The target was the tail fibers protein.

Target sequence: MKTRYIVKVVGEHSQVNTTDVTALAFEVVSGIVIFHNGDIKAPEFAVDSSLFISATKVTVVANSSK

Starting nanobody, numbered sequentially along its chain: EVQLVESGGGVVQPGGSLRLSCAASGFTSGILYYNWYRQAAGIERELIASIFLGGLLSYVDSVKGRFTISRDNSENTMYLQMNSLRAEDTGLYYCATLARQGLFYGRVWGQGTLVTVSS

Predicted complex (target, then binder):
């Protein structure tokens, strides 16, 4: 199952920029942080590792009280 | 921004060949790699071939030995040479890249080109 990541990077004027990425996993390849859905050769999203700060999984709490 | 245009699709007999092109325009210096996907009716889009970082080529088993992905950097164009075509190769063929969009690289899709393999 794909996971939502909150990705933080260094942006303009050294500001922290964030974005959402949905993927199965991420890996660092040749100086690039690659987000993919099971095949690193077909990534959905990437960022230069020199700009990368963090990728944090967002846990979705299922609402089962009905 | 990067735009992709596929061409070269058409109707071909089983056992025939087609060469698909994917021309990239816009800020092409920000493109990391190219992929080809295909989509048959009622099926999810399937990755079939890739040129990844460092020029690594990859194919799914169903096309290996029959299809060849290549790239011409001087023309910002990727190709898919399709040989020994079969009826099950019929579908819409899409090229895609991972292209720079500000601080990130994101997926860019073409509009697709139709390949029909029938007698």
């Amino acid at each position: 199952m794909k996971t939502r990541y909150i990705v933080k990077v260094v942006g303009e004027h050294s500001q922290v920029n964030t974005t959402d990425v949905t993927a199965l996993a991420f890996e660092v390849v040749s100086g690039i942080v690659i987000f993919h859905n099971g095949d690193i050769k077909a990534p959905e999203f990437a960022v230069d590792s020199s700009l990368f700060i963090s990728a944090t999984k967002v846990t979705v709490v299922a609402n089962s009280s009905k | 921004e990067v735009q992709l245009v596929e061409s070269g699709g058409g109707v071909v007999q089983p056992g025939g060949s087609l060469r698909l092109s994917c021309a990239a325009s816009g800020f092409t210096s920000g493109i990391l790699y190219y992929n080809w996907y295909r989509q048959a009716a009622g099926i999810e889009r399937e990755l079939i071939a890739s040129i990844f970082l460092g020029g690594l080529l990859s194919y799914v088993d169903s096309v290996k030995g029959r299809f060849t992905i290549s790239r011409d950097n001087s023309e910002n164009t990727m190709y898919l040479q399709m040989n020994s075509l079969r009826a099950e190769d019929t579908g819409l063929y899409y090229c895609a890249t991972l292209a720079r969009q500000g601080l990130f690289y994101g997926r860019v899709w073409g509009q697709g080109t139709l390949v029909t393999v029938s007698s």

Every structure and outcome here reflects a computer prediction of the interface, and none was measured in a lab.

The first mutant put valine in place of the binder's Asn35, a CDR1 residue that hydrogen-bonded to the backbone of target Lys41 and rested against Ala42. The modelled interaction got weaker, and the starting design was kept. The mutant could not be placed reliably on the target, perhaps because valine has no side-chain amide to make that hydrogen bond.

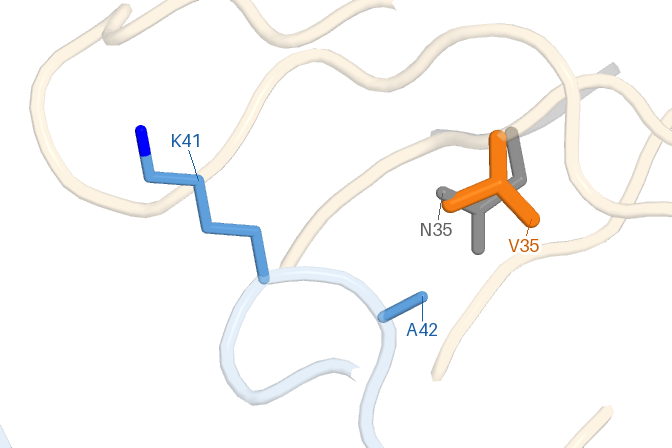
Valine (orange) in place of Asn35 (gray), with target Lys41 and Ala42 in blue. These views use one predicted model apiece and draw its polar contacts as dashes; the discussion ignores those that don't recur across predictions.

Next came glutamine in place of Gly54, a CDR2 residue with no consistent target contact. This mutant was predicted to bind more tightly and became the best design so far. The glutamine found no steady partner either, and binder Arg107 lost a hydrogen bond to the backbone of target Pro43, so the contacts did not explain the gain.

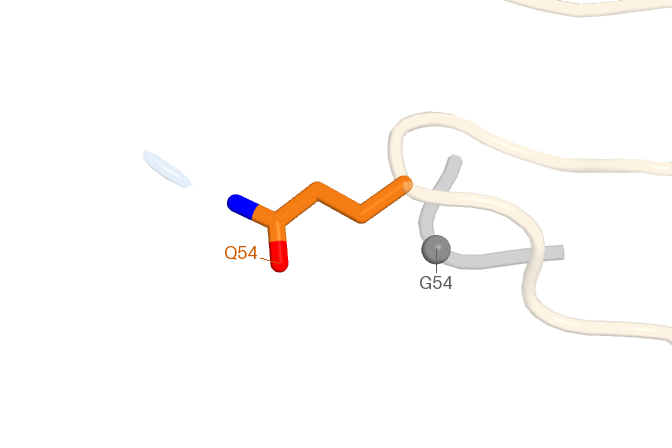
Glutamine in place of Gly54, with no target residue near enough to draw.

In CDR3, histidine was tried in place of Arg107. The arginine had hydrogen-bonded to the backbone of target Ala42 and held Glu44 through packing, a salt bridge and a backbone-to-backbone hydrogen bond. Predicted binding became far worse, and no dependable arrangement of the complex emerged. Histidine is shorter and mostly uncharged, so it probably could not reproduce that network.

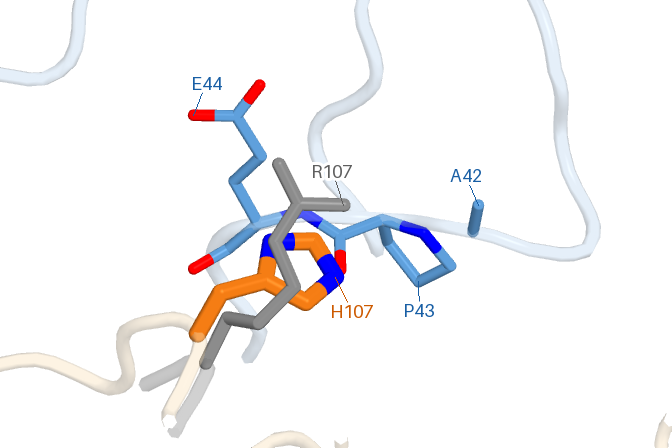
Histidine in place of Arg107, laid onto the earlier pose beside target Ala42, Pro43 and Glu44.

Another mutant carried tyrosine in place of Asn35, whose hydrogen bond to the backbone of target Lys41 had persisted. It was predicted to bind more weakly. The tyrosine lay against target Ala42 and Pro43 and bonded to the Pro43 backbone, while binder Tyr33 lost its own Ala42 contact and Pro43 bond. Binder Leu47 and Ser50 gained contacts, and Arg107 traded its backbone bond with target Glu44 for one to Pro43. The large ring may have crowded a spot better suited to asparagine.

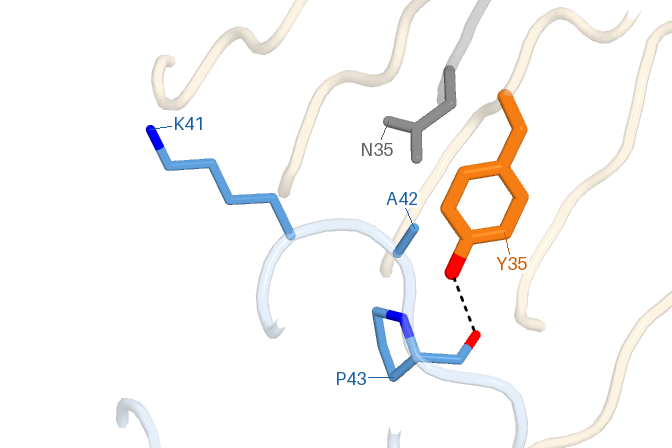
Tyrosine in place of Asn35, with target Lys41, Ala42 and Pro43.

Arginine then went in place of Phe104, a CDR3 residue nestled among Val9, Thr19, Phe45 and Val47 on the target's strands. The modelled interaction got much weaker, leaving no trustworthy pose. That largely hydrophobic patch suits an aromatic ring, and burying a charge there was probably costly.

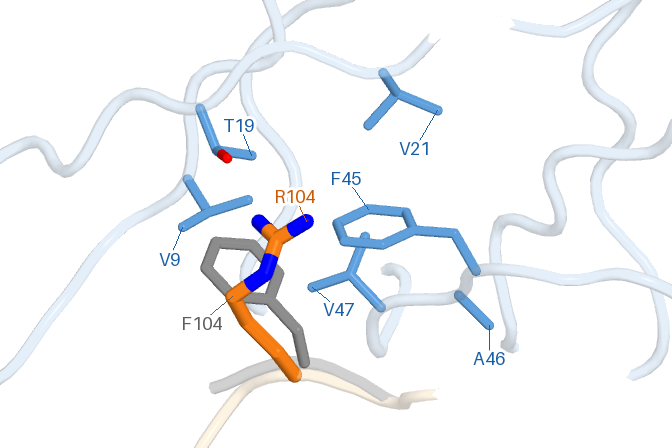
Arginine in place of Phe104, overlaid on the earlier pose near target Val9, Thr19, Phe45 and Val47.

One position along, phenylalanine was put in place of Tyr105, which touched target Ala46 and paired with it backbone to backbone. The mutant was predicted to bind worse. Its Ala46 contacts survived, but binder Arg107 lost its backbone hydrogen bond with target Glu44. Removing the hydroxyl may have shifted how CDR3 lay along the target strand.

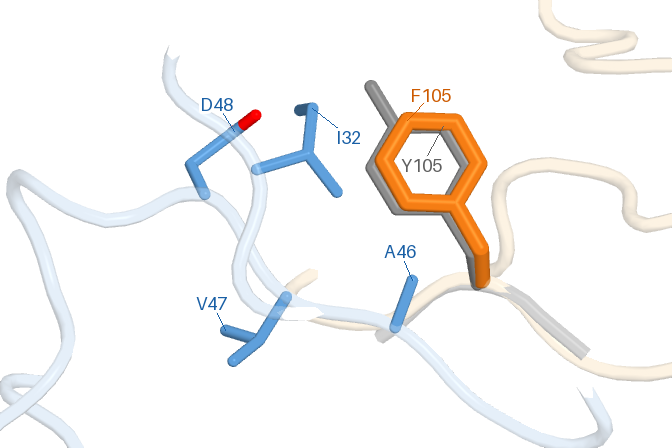
Phenylalanine in place of Tyr105, with target Ile32, Ala46, Val47 and Asp48.

A combined mutant had valine in place of Leu32, threonine in place of Ser58 and threonine in place of Arg100, one mutation in each CDR. Leu32 had leaned on target Ile32 and Ser58 on target Lys41, while Arg100 grazed target Asp48 and Leu51. This design was predicted to bind far more weakly. It had no reliable pose, and the loss could not be assigned to any single mutation.

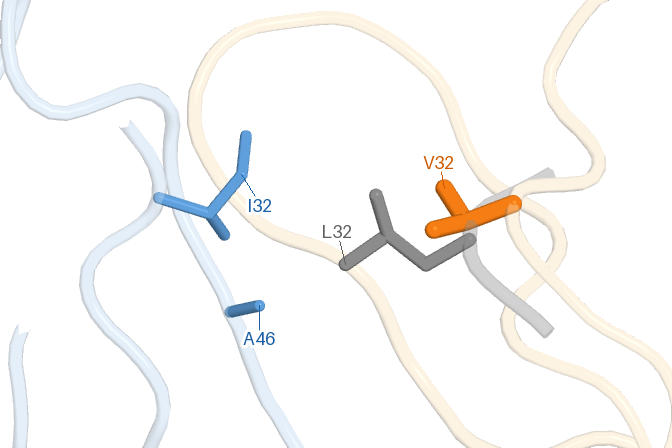
Valine in place of Leu32, laid onto the earlier pose beside target Ile32 and Ala46.

Tyrosine in place of Asn35 returned, now with glycine in place of Phe52 in CDR2 and threonine in place of Arg107. On the target, Asn35 had bonded to the Lys41 backbone, Phe52 had touched Val29, and Arg107 had engaged Ala42 and Glu44. The modelled interaction weakened sharply, and the nanobody's placement became uncertain. The tyrosine had already been unfavorable alone, and the other mutations plausibly added to the damage.

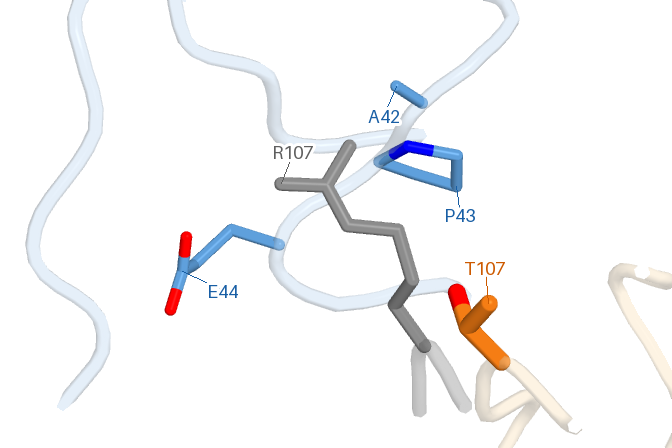
Threonine in place of Arg107, with target Ala42, Pro43 and Glu44.

Serine in place of Arg107 was a single mutation at the same CDR3 contact with target Ala42 and Glu44. The prediction was for much worse binding, with no well-defined complex. Like histidine, serine lacks arginine's reach and steady positive charge, which likely mattered beside the acidic Glu44.

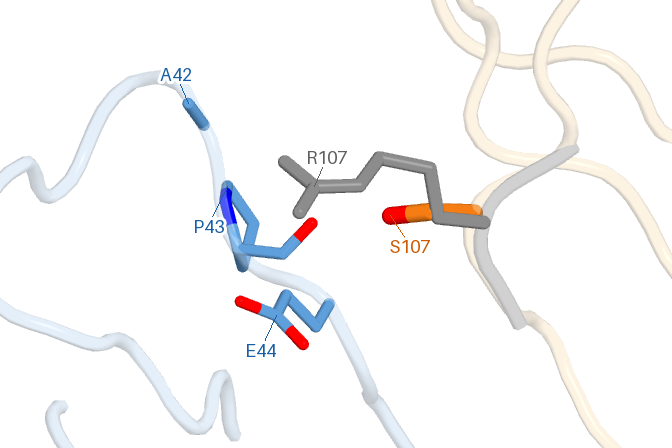
Serine in place of Arg107, superimposed on the earlier pose with target Ala42, Pro43 and Glu44.

Back in CDR1, phenylalanine went in place of Tyr33, which sat against target Ala42 and Pro43 and hydrogen-bonded to the Pro43 backbone. The modelled interaction got stronger, making this the best design so far, with Gln54 retained. The new ring touched target Ile34, Lys41 and Pro43. Binder Asn35, Leu53 and Leu98 also picked up contacts with target Ala42, Val29 and Ala46, respectively. Without its hydroxyl, the ring may have settled into a more hydrophobic position that repaid the lost bond.

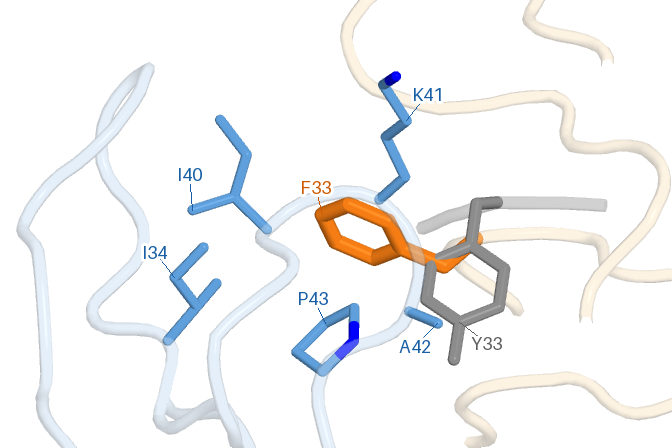
Phenylalanine in place of Tyr33, with target Ile34 and Ile40 through Pro43.

The next mutant had arginine in place of Gly106, a CDR3 residue that only brushed target Glu44. Predicted binding was about the same, so the mutation was set aside. The arginine hydrogen-bonded to target Thr19 and lay against Phe45, but binder Phe33 lost contact with target Lys41. Gains and losses may have cancelled.

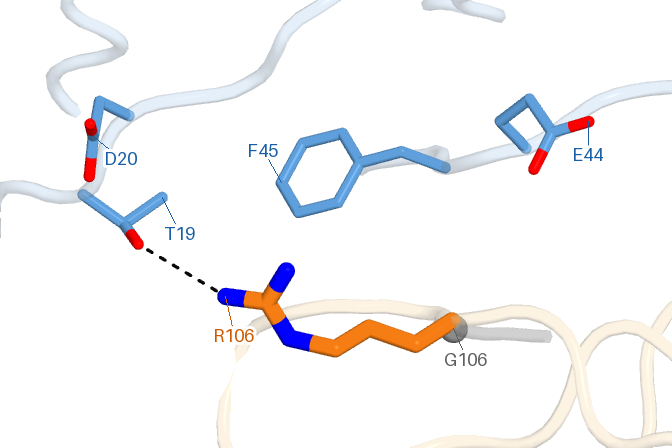
Arginine in place of Gly106, with target Thr19, Asp20, Glu44 and Phe45.

Threonine was then tried in place of Phe52, which by now rested on target Lys41. The modelled interaction was essentially unchanged, and the best design so far stood. Threonine only skimmed Lys41, while binder Leu53 gained a contact with target Ile32. An aromatic ring seemed dispensable at position 52.

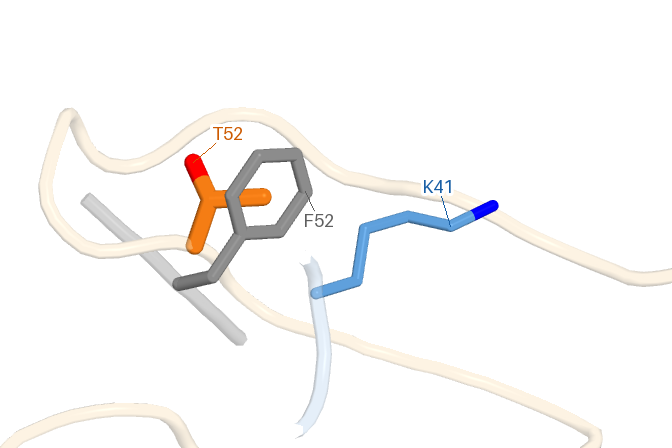
Threonine in place of Phe52, beside target Lys41.

Three mutations came together next: glutamate in place of Phe52, glutamate in place of Leu56 and arginine in place of Gly106. Phe52 had touched target Lys41, Leu56 in CDR2 had no regular partner, and Gly106 had grazed target Glu44. The mutant was predicted to bind better, and all three were carried forward in the best design so far. Glu52 lay against target Lys41, Glu56 made no lasting contact, and Arg106 again reached target Thr19 and Phe45. Binder Leu53 also met target Ile32. A negative charge near Lys41 may have complemented the arginine's contacts, but no one mutation could take the credit.

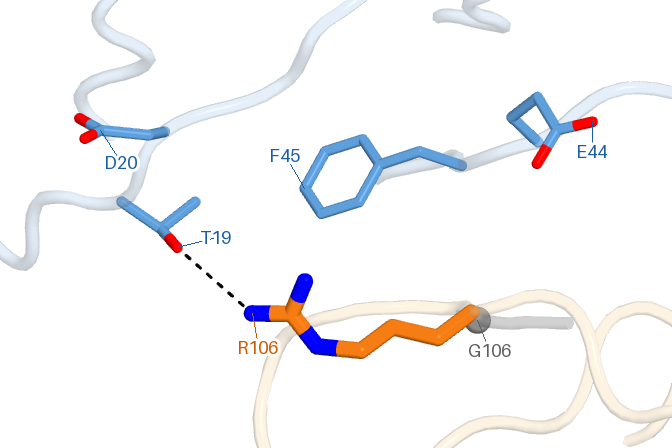
Arginine in place of Gly106, shown among target Thr19, Asp20, Glu44 and Phe45.

That design then received isoleucine in place of Leu32, glycine in place of Ser50 in CDR2 and tyrosine in place of Arg100. Leu32 had pressed on target Ile32, Ser50 had lightly touched target Lys41, and Arg100 had formed a salt bridge with target Asp48. The modelled interaction got weaker. The new isoleucine made only glancing contacts, Gly50 and Tyr100 made no steady ones, and binder Phe33 lost target Ile34. Those losses apparently outweighed a new salt bridge from binder Glu52 to target Lys41 and new packing of framework Leu47 on target Asp39 and Ala42.

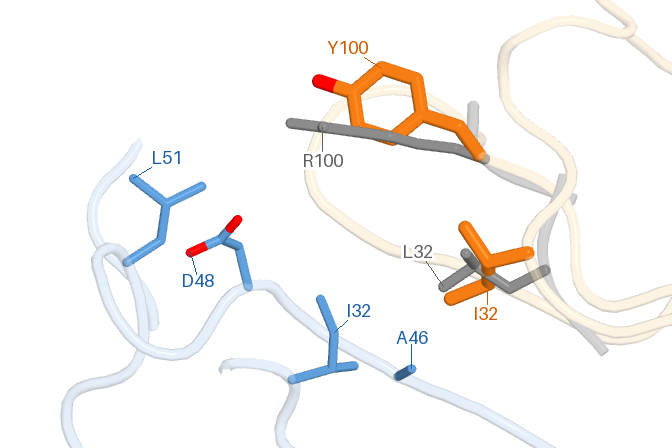
Isoleucine in place of Leu32 and tyrosine in place of Arg100, with target Ile32, Ala46, Asp48 and Leu51.

Isoleucine in place of Asn35 altered the residue that bonded to the backbone of target Lys41 and touched Ala42. The mutant was predicted to bind more weakly. Isoleucine kept the packing but lost the bond, although binder Leu47 gained a contact with target Ala42 and binder Ser58 a hydrogen bond to target Lys41. As with valine and tyrosine, the missing asparagine bond was the likely cost.

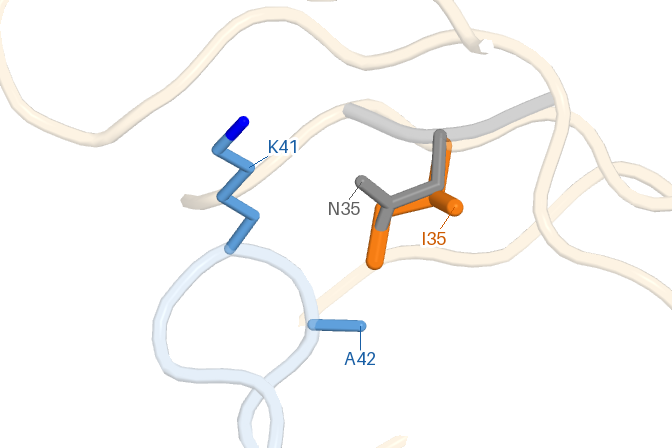
Isoleucine in place of Asn35, with target Lys41 and Ala42.

In CDR3, valine went in place of Leu98, which stretched across target Pro43, Glu44, Phe45 and Ala46. Binding was predicted to be far worse, and the complex could not be modelled with confidence. Valine is also hydrophobic, but it is shorter and branches nearer the backbone, so it probably could not cover the same surface.

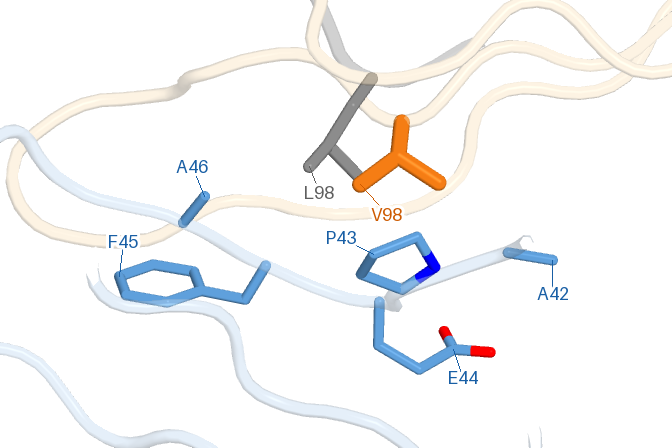
Valine in place of Leu98, laid onto the earlier pose along target Ala42 through Ala46.

Another combination put arginine in place of Leu32, valine in place of Leu53 in CDR2 and isoleucine in place of Leu98. On the target, these leucines had touched Ile32, the Val29 and Ile32 pair, and Pro43 through Ala46, respectively. The modelled interaction weakened. Arg32 still met target Ile32, but Val53 only brushed target Ser30 and Ile32, and Ile98 kept just target Pro43. Thinner hydrophobic packing was a plausible cause, though the mutations were not tested separately.

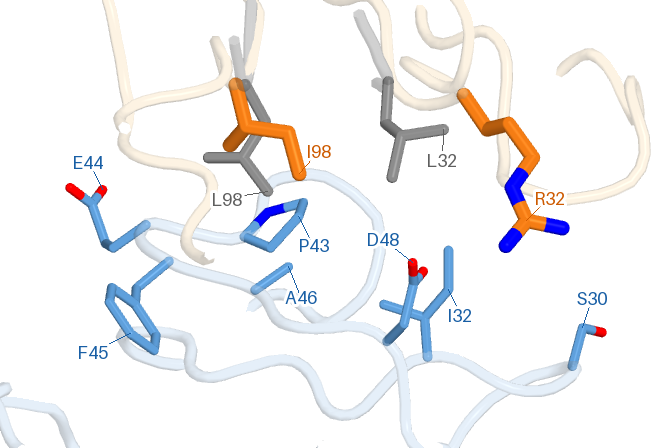
Isoleucine in place of Leu98 and arginine in place of Leu32, with target Ser30, Ile32, Pro43 through Ala46, and Asp48.

Proline was tried in place of Arg107, which at this stage lay against target Ala42 and Glu44 and shared a backbone hydrogen bond with Glu44. The mutant was predicted to bind worse. Proline kept only the Glu44 packing, while binder Asn35 lost target Ala42 and binder Leu98 lost target Glu44. Proline has neither arginine's reach nor a backbone NH, which may explain the loss. The contacts did not show why histidine and serine had cost more, though they were tried in an earlier design.

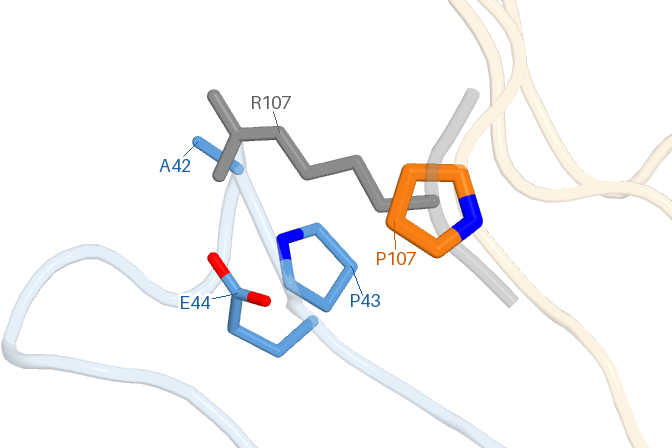
Proline in place of Arg107, with target Ala42, Pro43 and Glu44.

The best design overall carried Phe33, Glu52, Gln54, Glu56 and Arg106. It was predicted to bind far more tightly than the start, with a confidently modelled interface.

Its sequence: EVQLVESGGGVVQPGGSLRLSCAASGFTSGILFYNWYRQAAGIERELIASIELQGELSYVDSVKGRFTISRDNSENTMYLQMNSLRAEDTGLYYCATLARQGLFYRRVWGQGTLVTVSS

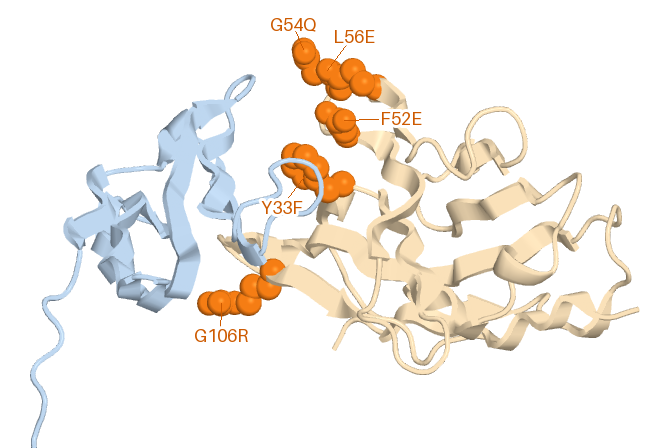
The whole final complex, with the target in pale blue, the binder in pale orange and side chains that differ from the start as orange spheres.

Against this target, the predictions favored a CDR3 lying along the target strand from Glu44 to Asp48. That meant leucine at binder position 98 to span the surface, phenylalanine at 104 for the hydrophobic patch, tyrosine at 105 paired with target Ala46, and arginine at 107 beside target Glu44. Binder Leu103 added packing on target Val9, Gly11 and Asn17, and binder Arg100 a salt bridge to target Asp48. In CDR1, they favored phenylalanine at 33 and asparagine at 35 against the target loop around Lys41, while leucines at 32 and 53 covered target Ile32.

Glutamine was preferred to glycine at 54 and hydrogen-bonded to target Ser30 in the final model. Position 52 was more tolerant, and Glu52, Glu56 and Arg106 showed a predicted benefit only as a group. The predictions argued against putting a charge at 104, shortening Leu98, removing the Tyr105 hydroxyl, or replacing Asn35 or Arg107.